Interviewer: Which surface of the target does this antibody cover?

Designer: The target is a DUF3363 domain-containing protein from Acetobacter tropicalis, possibly just one domain of it. The antibody Fv lies across an arginine-rich helix, the turn and strand that follow it, and a loop near the N terminus.

Interviewer: The target sequence is: MVAVGPEVAGPRPADREIVSVASRDGVYRADAHLAHARSMPRIPGGDANTYVASHVRRLEALRRAGVVERIEDGRWQIPGDYLERAAA

The starting antibody is: VH: QVQLQESGPGLVKPSETLSLTCTVSGGSVSSYKWSWIRQPPGKGLEWIGYISGSGITYYNPSLKSRVTISVDTAKNQFSLNLNSVTAADTAVYYCARTARVRSSRGFVIIVIDVWGQGTPVTVSS VL: DIVMTQSPLSLPVTPGEPASMSCRSSQSLVDDDGNNFLDWYLQKPGQSPQLLIYLASDRFSGVSDRFSGSGSGTNFTLKISRVEAEDVGVYYCMQRFEEPLTFGPGTKVDIK

Predicted starting complex, target first:
């Protein structure tokens, strides 16, 4: 099916992971995600740093589209409605 | 359409706090991201930071320890405080809007599209 | 921080003739979708900056088709097909690939 057209591609598999490791207030922290990835029994691609970096690239694409807000280095605020859509 | 106007004192003494306000008309301060940008005399442009409609801020690391940007939704304004100023902070200060646009390829992205007219600030003893 | 450079810093022009200027970034400004996060601004004498081109090549609303932008990655060019007196001012490139947003030093365009 066609993605969310020109606004930004709709939910991606990376978005579910981002949502799952974000705090209850919707804050994604790259350092927390790295710690989580290192605790996983199996990491896609085998490297926690590369895995987390791919999710940061997704967050940066969302920021450049105005969907998420960068709080400071390594932290992004994700809007609640996006969290709900991505979790489904 | 949306118009921006900077206001504040034109002269500030060293070590004091520079306080500027940007008044927004023709739109809601809550609907966009807002930046402060400055230009020292005869020099180029330096981005200071921004604040989102929801109040999330991000500051240029070179200024982060001295900068606060805030929003007042009741007055439809956003503001800049820059602490502990020196002569190096002498500049024209601009407020600016970031808004969404559609690219020729159909992507929606954000750009800085509207600027205030600028307000000169001199730091001098 | 991404360092932006521009050349030439001073560009004397003759009305009716083409003009060209360059912008270079210290790292790539292109994302995974092929978008280049490089914008061009014109600051006319005594005025605030105005947006001309975004995403390297897209003209902003109301900007003359005499202006065109090109380039990708780290190398970008702004061209004016036929210079007019109203084109005098300083042209800045700016990257918004990552914070802090950074500007080039400007190319000052003046009539010869």
């Amino acid at each position: 099916m066609v993605a969310v057209g020109p606004e930004v591609a709709g939910p991606r598999p990376a978005d579910r992971e981002i949502v799952s490791v974000a705090s209850r207030d919707g804050v994604y922290r790259a350092d927390a995600h790295l710690a989580h990835a290192r605790s996983m029994p199996r990491i896609p691609g085998g490297d926690a740093n590369t895995y987390v970096a791919s999710h940061v690239r997704r967050l940066e694409a969302l920021r450049r589209a105005g969907v998420v807000e960068r709080i400071e280095d390594g932290r992004w605020q994700i809007p609640g409605d996006y969290l709900e859509r991505a979790a489904a | 359409q949306v118009q921006l106007q900077e206001s504040g004192p034109g002269l500030v003494k060293p070590s004091e706090t520079l306080s500027l306000t940007c008044t927004v008309s023709g739109g809601s301060v809550s609907s966009y991201k807002w930046s402060w940008i400055r230009q020292p005399p005869g020099k180029g442009l330096e981005w200071i930071g921004y604040i989102s409609g929801s109040g999330i801020t991000y500051y240029n690391p070179s200024l982060k320890s001295r900068v606060t940007i805030s929003v007042d939704t009741a007055k439809n304004q956003f503001s800049l405080n820059l602490n502990s100023v020196t002569a190096a902070d002498t500049a024209v200060y601009y407020c600016a809007r970031t808004a969404r646009v559609r690219s020729s390829r159909g992507f929606v992205i954000i750009v800085i599209d509207v600027w205030g007219q600028g307000t000169p600030v001199t730091v001098s003893s | 921080d991404i360092v932006m450079t521009q050349s030439p810093l001073s560009l004397p022009v003759t009305p009716g003739e083409p003009a060209s200027m360059s912008c270079r970034s210290s790292q790539s400004l292109v994302d995974d979708d092929g978008n280049n996060f490089l914008d061009w601004y014109l600051q006319k004498p005594g005025q605030s900056p105005q947006l001309l081109i975004y995403l390297a090549s897209d003209r902003f609303s109301g900007v003359s088709d005499r202006f065109s932008g090109s380039g990708s990655g780290t190398n970008f060019t702004l061209k004016i097909s036929r210079v007019e007196a109203e084109d005098v001012g300083v042209y800045y490139c700016m990257q918004r690939f990552e914070e802090p947003l950074t500007f080039g030093p400007g190319t000052k365009v003046d009539i010869k």

How should we read them?

Designer: Numbering runs sequentially along each chain. Antibody residues are marked VH or VL, and unmarked ones belong to the target. Every structure here, and every verdict on whether binding rises, falls or holds, is computed rather than measured.

Interviewer: VH G106, in CDR-H3, only grazes P6 and E7. What's the binding outcome of VH G106I?

Designer: No meaningful shift is predicted, so we keep the starting design. The isoleucine finds no lasting partner, and the antibody settles differently. VH K33 loses its salt bridge to E69, while VH S54 gains a hydrogen bond there and VH R100 meets Y82. The gains and losses may simply cancel.

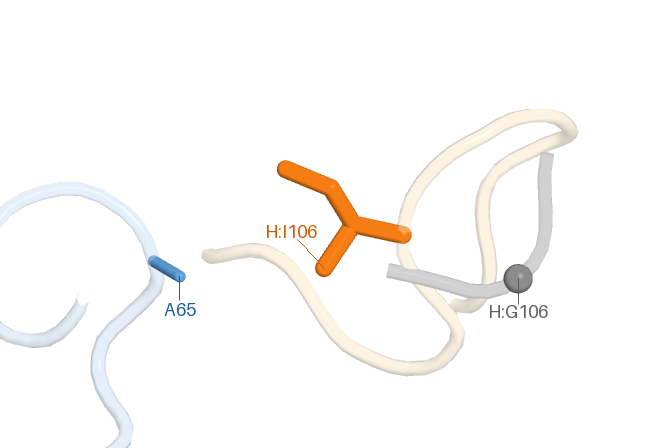
VH G106I near A65, with the old binder laid onto the new pose, the old side chain in gray, the new one in orange and target residues in blue. These views use one predicted model apiece and draw its polar contacts as dashes; the discussion ignores those that don't recur across predictions.

Interviewer: VH R102 in CDR-H3 rests on P6. VL F97 in CDR-L3 lies against R64, and its backbone hydrogen-bonds to R63 and R64. Does VH R102V/VL F97E make a better or a worse binder?

Designer: A far worse one, by prediction, with no reliable placement on the target. Glutamate might seem suited to an arginine-rich helix, but it removes a ring that can lie along an arginine side chain. Either edit, or both, could be responsible.

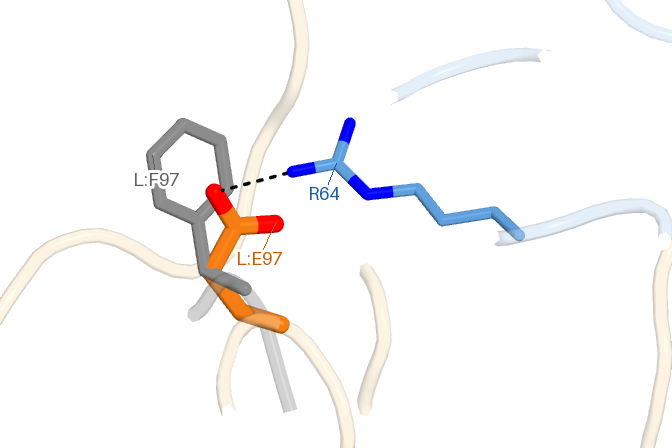
VL F97E shown with target R64.

Interviewer: VH I56, in CDR-H2, sits against E69 and I71 on the strand. Were the binder to carry VH I56F, how would it fare against the best design so far?

Designer: Far worse, the prediction says, and the binding arrangement becomes uncertain. Both side chains are hydrophobic, so shape is the likely issue: a broad ring may not fit where a compact, branched group does.

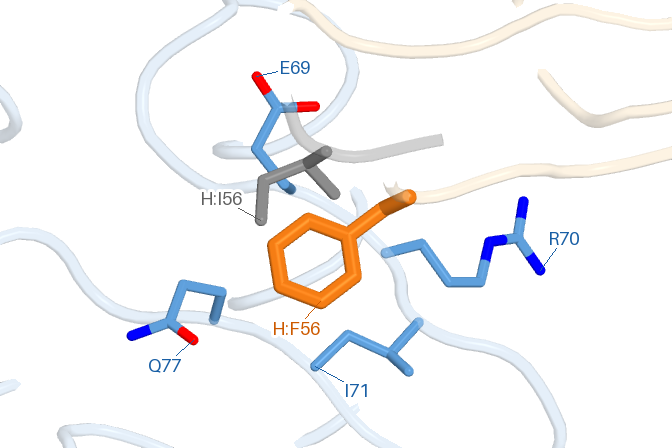
VH I56F with target E69, R70, I71 and Q77.

Interviewer: Take VH I56 on the strand again, with VL F97 on R64. Would VH I56T/VL F97L bind more weakly or more strongly?

Designer: Much more weakly, as modelled, and again without a trustworthy pose. Threonine keeps the branching but offers less nonpolar surface, while leucine is hydrophobic but has no flat face. Either loss could matter, and this pair cannot separate them.

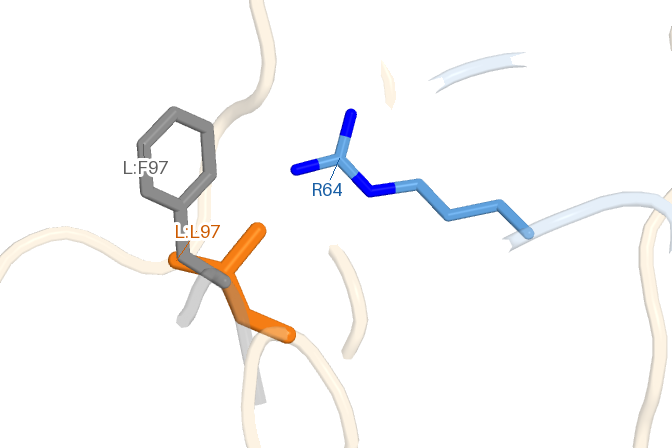
VL F97L shown with target R64.

Interviewer: VH F107, in CDR-H3, just brushes P6. What comes of VH F107D?

Designer: A predicted improvement, making this the best design so far. The aspartate has no consistent target contact. Elsewhere, VH Y50 gains a hydrogen bond to E69, while VH V108 leaves E7 and VL E99 loses its salt bridge to R70. Those changes don't clearly explain the gain. Perhaps a largely exposed position is better served by a charged group than a hydrophobic ring.

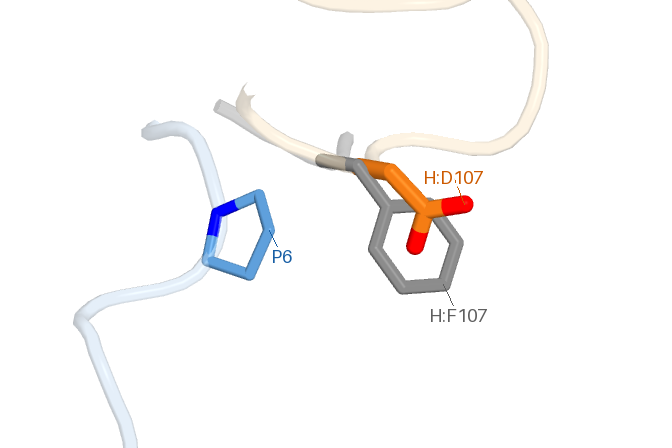
VH F107D shown with target P6.

Interviewer: We carry VH F107D forward, then. VL F37, in CDR-L1, presses against R64. Is VL F37A a better or a worse binder?

Designer: Far worse in the prediction, which no longer settles on a dependable complex. Alanine removes the whole ring, probably leaving a gap beside R64. Since this edit stands alone, it points directly to the importance of that side chain.

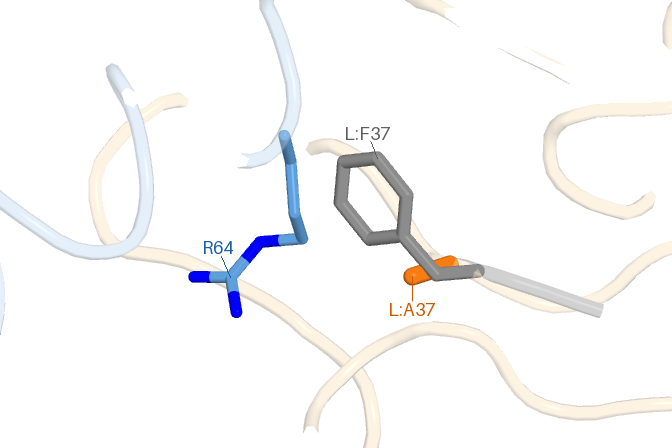
VL F37A shown with target R64.

Interviewer: VL F97 also lies against R64, with those backbone bonds to the helix. How would the binder fare with VL F97Y?

Designer: It is predicted to be on par with the best design so far, so phenylalanine stays. Tyrosine keeps both the packing and the backbone hydrogen bonds to R63 and R64. The ring seems to do the same job, and the hydroxyl adds no evident benefit.

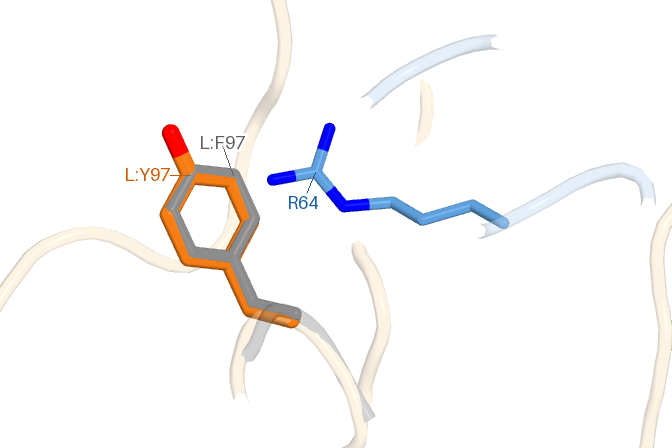
VL F97Y shown with target R64.

Interviewer: VH S54 in CDR-H2 has no regular partner, and VL R96 in CDR-L3 lightly touches R63 and R64. Would VH S54R/VL R96S bind more weakly or more strongly?

Designer: More strongly, by prediction, and both edits join the best design so far. VH R54 reaches M1 and P79 and forms a salt bridge with E69, which loses its bonds to VH K33 and VH Y50. VL S96 only skims R64. Meanwhile, VH R100 gains packing against G5 and V8. The longer reach in CDR-H2 may help, as may removing a positive charge beside the helix arginines, but neither edit can be credited alone.

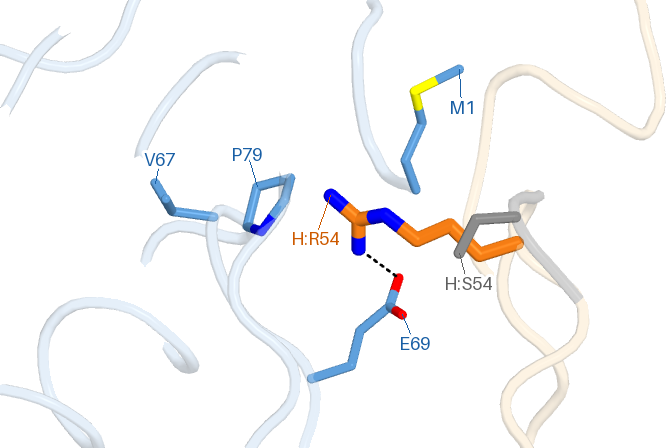
VH S54R with target M1, V67, E69 and P79.

Interviewer: VH V108, in CDR-H3, now nestles against P6 and V8. What's the outcome of VH V108L?

Designer: A predicted reduction in binding. Leucine makes only glancing contact with E7 and A65, and VH R100 comes away from G5, P6 and V8. The longer side chain probably disturbs the fit between CDR-H3 and the N-terminal loop.

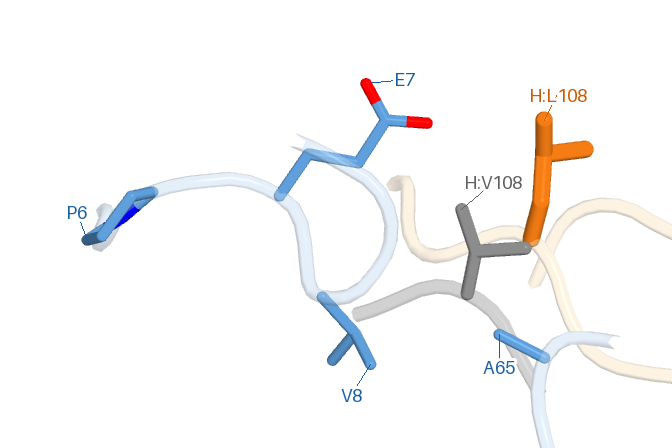
VH V108L with target P6, E7, V8 and A65.

Interviewer: In CDR-L1, VL D33 forms a salt bridge with R12, and VL F37 lies against R64. Does VL D33E/F37Y give a better or a worse binder?

Designer: A worse one, as computed. Both local interactions survive, and new ones appear, including a salt bridge from VH K64 to E72. Yet VH R100 again loses G5, P6 and V8. The slightly larger side chains may nudge the antibody off that loop, though we cannot tell which is responsible.

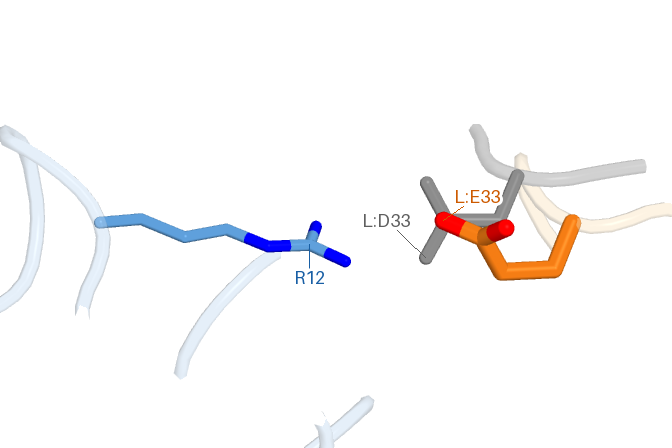
VL D33E shown with target R12.

Interviewer: VH R100 itself, in CDR-H3, hydrogen-bonds to the backbone of V2, A65 and G66, and lies along V2, G5, P6 and V8. How would VH R100W fare?

Designer: Worse than the best design so far, the modelling suggests. Tryptophan touches A3, P6 and G66, but of those backbone bonds it keeps only the one to A65. VH R102 also leaves P6, and VH V108 leaves V8. Bulk apparently cannot replace a flexible side chain whose tip donates hydrogen bonds in several directions.

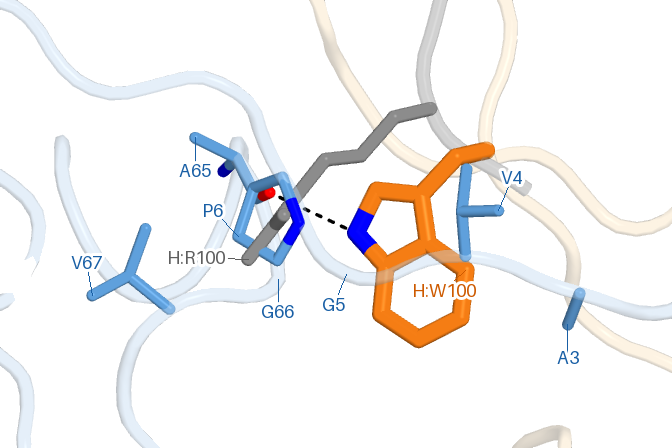
VH R100W with target A3, V4, G5, P6, A65, G66 and V67.

Interviewer: Beside VH R100 and its backbone bonds, VH A99 has only a faint contact with V2. Would VH A99M/R100S bind more weakly or more strongly?

Designer: Weaker binding is predicted. Methionine finds no stable partner, serine scarcely reaches A65, and the antibody repositions. VH K33 regains its salt bridge to E69, but VH R102 and VH V108 both lose P6. Losing the arginine is a plausible cause, consistent with the tryptophan result, though methionine may contribute.

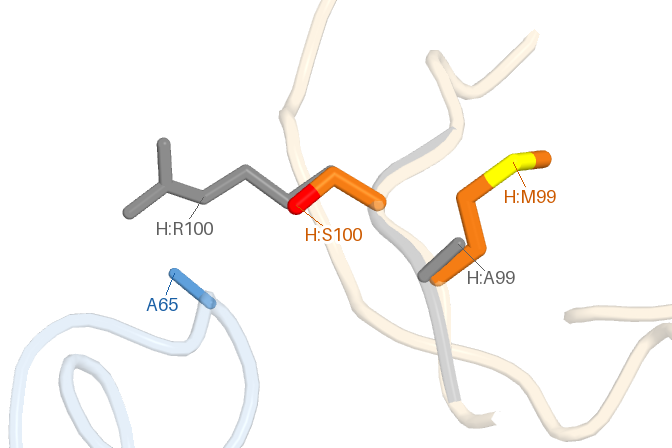
VH A99M/R100S near target A65, with the old binder laid onto the new pose.

Interviewer: VH I109, in CDR-H3, makes only slight contact with R64 and A65. What does VH I109A do to binding?

Designer: It brings a large predicted reduction. Alanine still grazes R64, but the antibody sits differently, with VH R100 off G5 and P6 and VH S52 off E69. So little direct contact hardly explains so large a loss. The isoleucine may instead support the shape of CDR-H3.

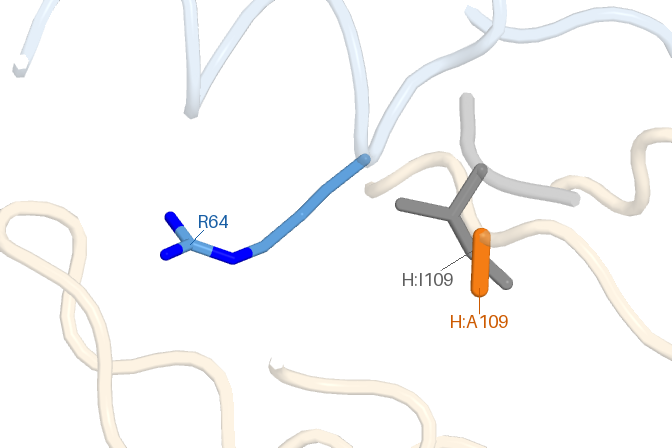
VH I109A near target R64, with the old binder laid onto the new pose.

Interviewer: Its neighbor VH I110 makes a backbone-to-backbone hydrogen bond with R64 and fits against R64 and G66. Is VH I110H a better or a worse binder?

Designer: Far worse, by prediction, with no convincing docked arrangement. A flat, polar ring probably suits this close fit at the end of the helix less well than a branched hydrocarbon.

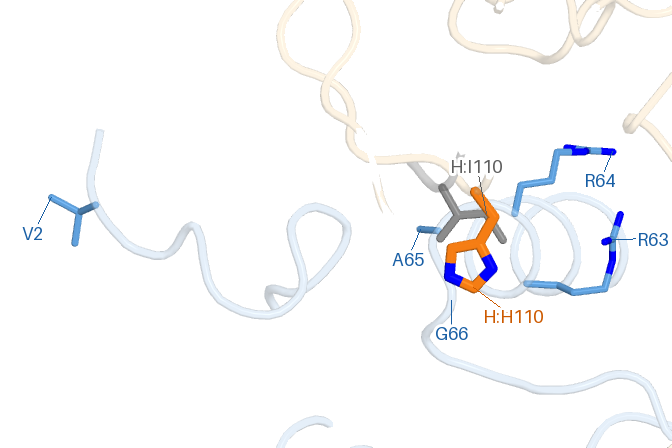
VH I110H with target V2, R63, R64, A65 and G66.

Interviewer: Starting from that same isoleucine against R64 and G66, how would VH I110N fare?

Designer: Far worse than the best design so far, as modelled. The backbone bond to R64 remains, but the side-chain packing goes, and VH R100 loses G5, V8 and its bond to G66. Together with histidine, this suggests the site needs nonpolar packing as well as the backbone bond.

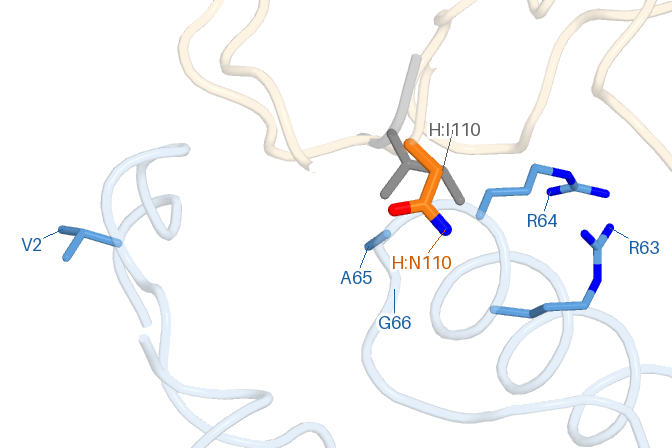
VH I110N with target V2, R63, R64, A65 and G66.

Interviewer: Which design comes out best overall?

Designer: The one carrying VH S54R/VH F107D/VL R96S. It is predicted to bind far better than the start, with moderate confidence in the modelled interface. Its sequence is: VH: QVQLQESGPGLVKPSETLSLTCTVSGGSVSSYKWSWIRQPPGKGLEWIGYISGRGITYYNPSLKSRVTISVDTAKNQFSLNLNSVTAADTAVYYCARTARVRSSRGDVIIVIDVWGQGTPVTVSS VL: DIVMTQSPLSLPVTPGEPASMSCRSSQSLVDDDGNNFLDWYLQKPGQSPQLLIYLASDRFSGVSDRFSGSGSGTNFTLKISRVEAEDVGVYYCMQSFEEPLTFGPGTKVDIK

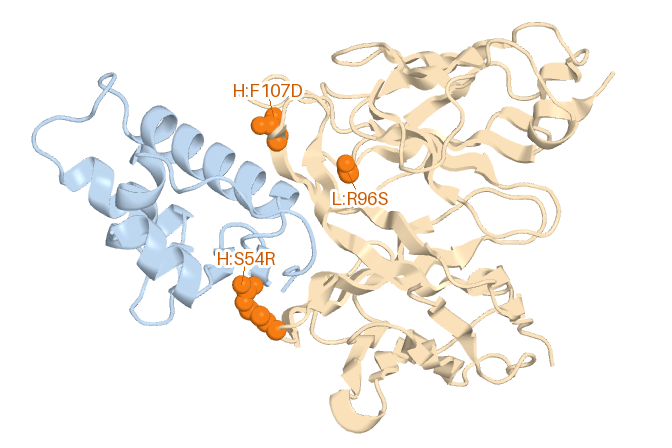
The whole final complex, with the target in pale blue, the binder in pale orange and side chains that differ from the start as orange spheres.

Interviewer: So what does this target want from a binder?

Designer: Around R64, the predictions favor phenylalanine at VL 37, phenylalanine or tyrosine at VL 97, and isoleucine at VH 110. Acidic VL D32, VL D33 and VL E99 meet R57, R12 and R63, though their individual worth is untested.

At the N-terminal loop, they favor arginine at VH 100, tying that loop to the backbone at A65 and G66, with compact valine at VH 108 and isoleucine at VH 109. On the strand, they favor isoleucine at VH 56 and arginine at VH 54 beside E69, the latter supported only together with serine at VL 96. Aspartate is preferred to phenylalanine at VH 107.

They argue against stripping the rings from R64, putting polar groups at VH 110, and enlarging VH 56 or VH 108. They also caution against trimming a residue like VH I109 just because it hardly meets the target.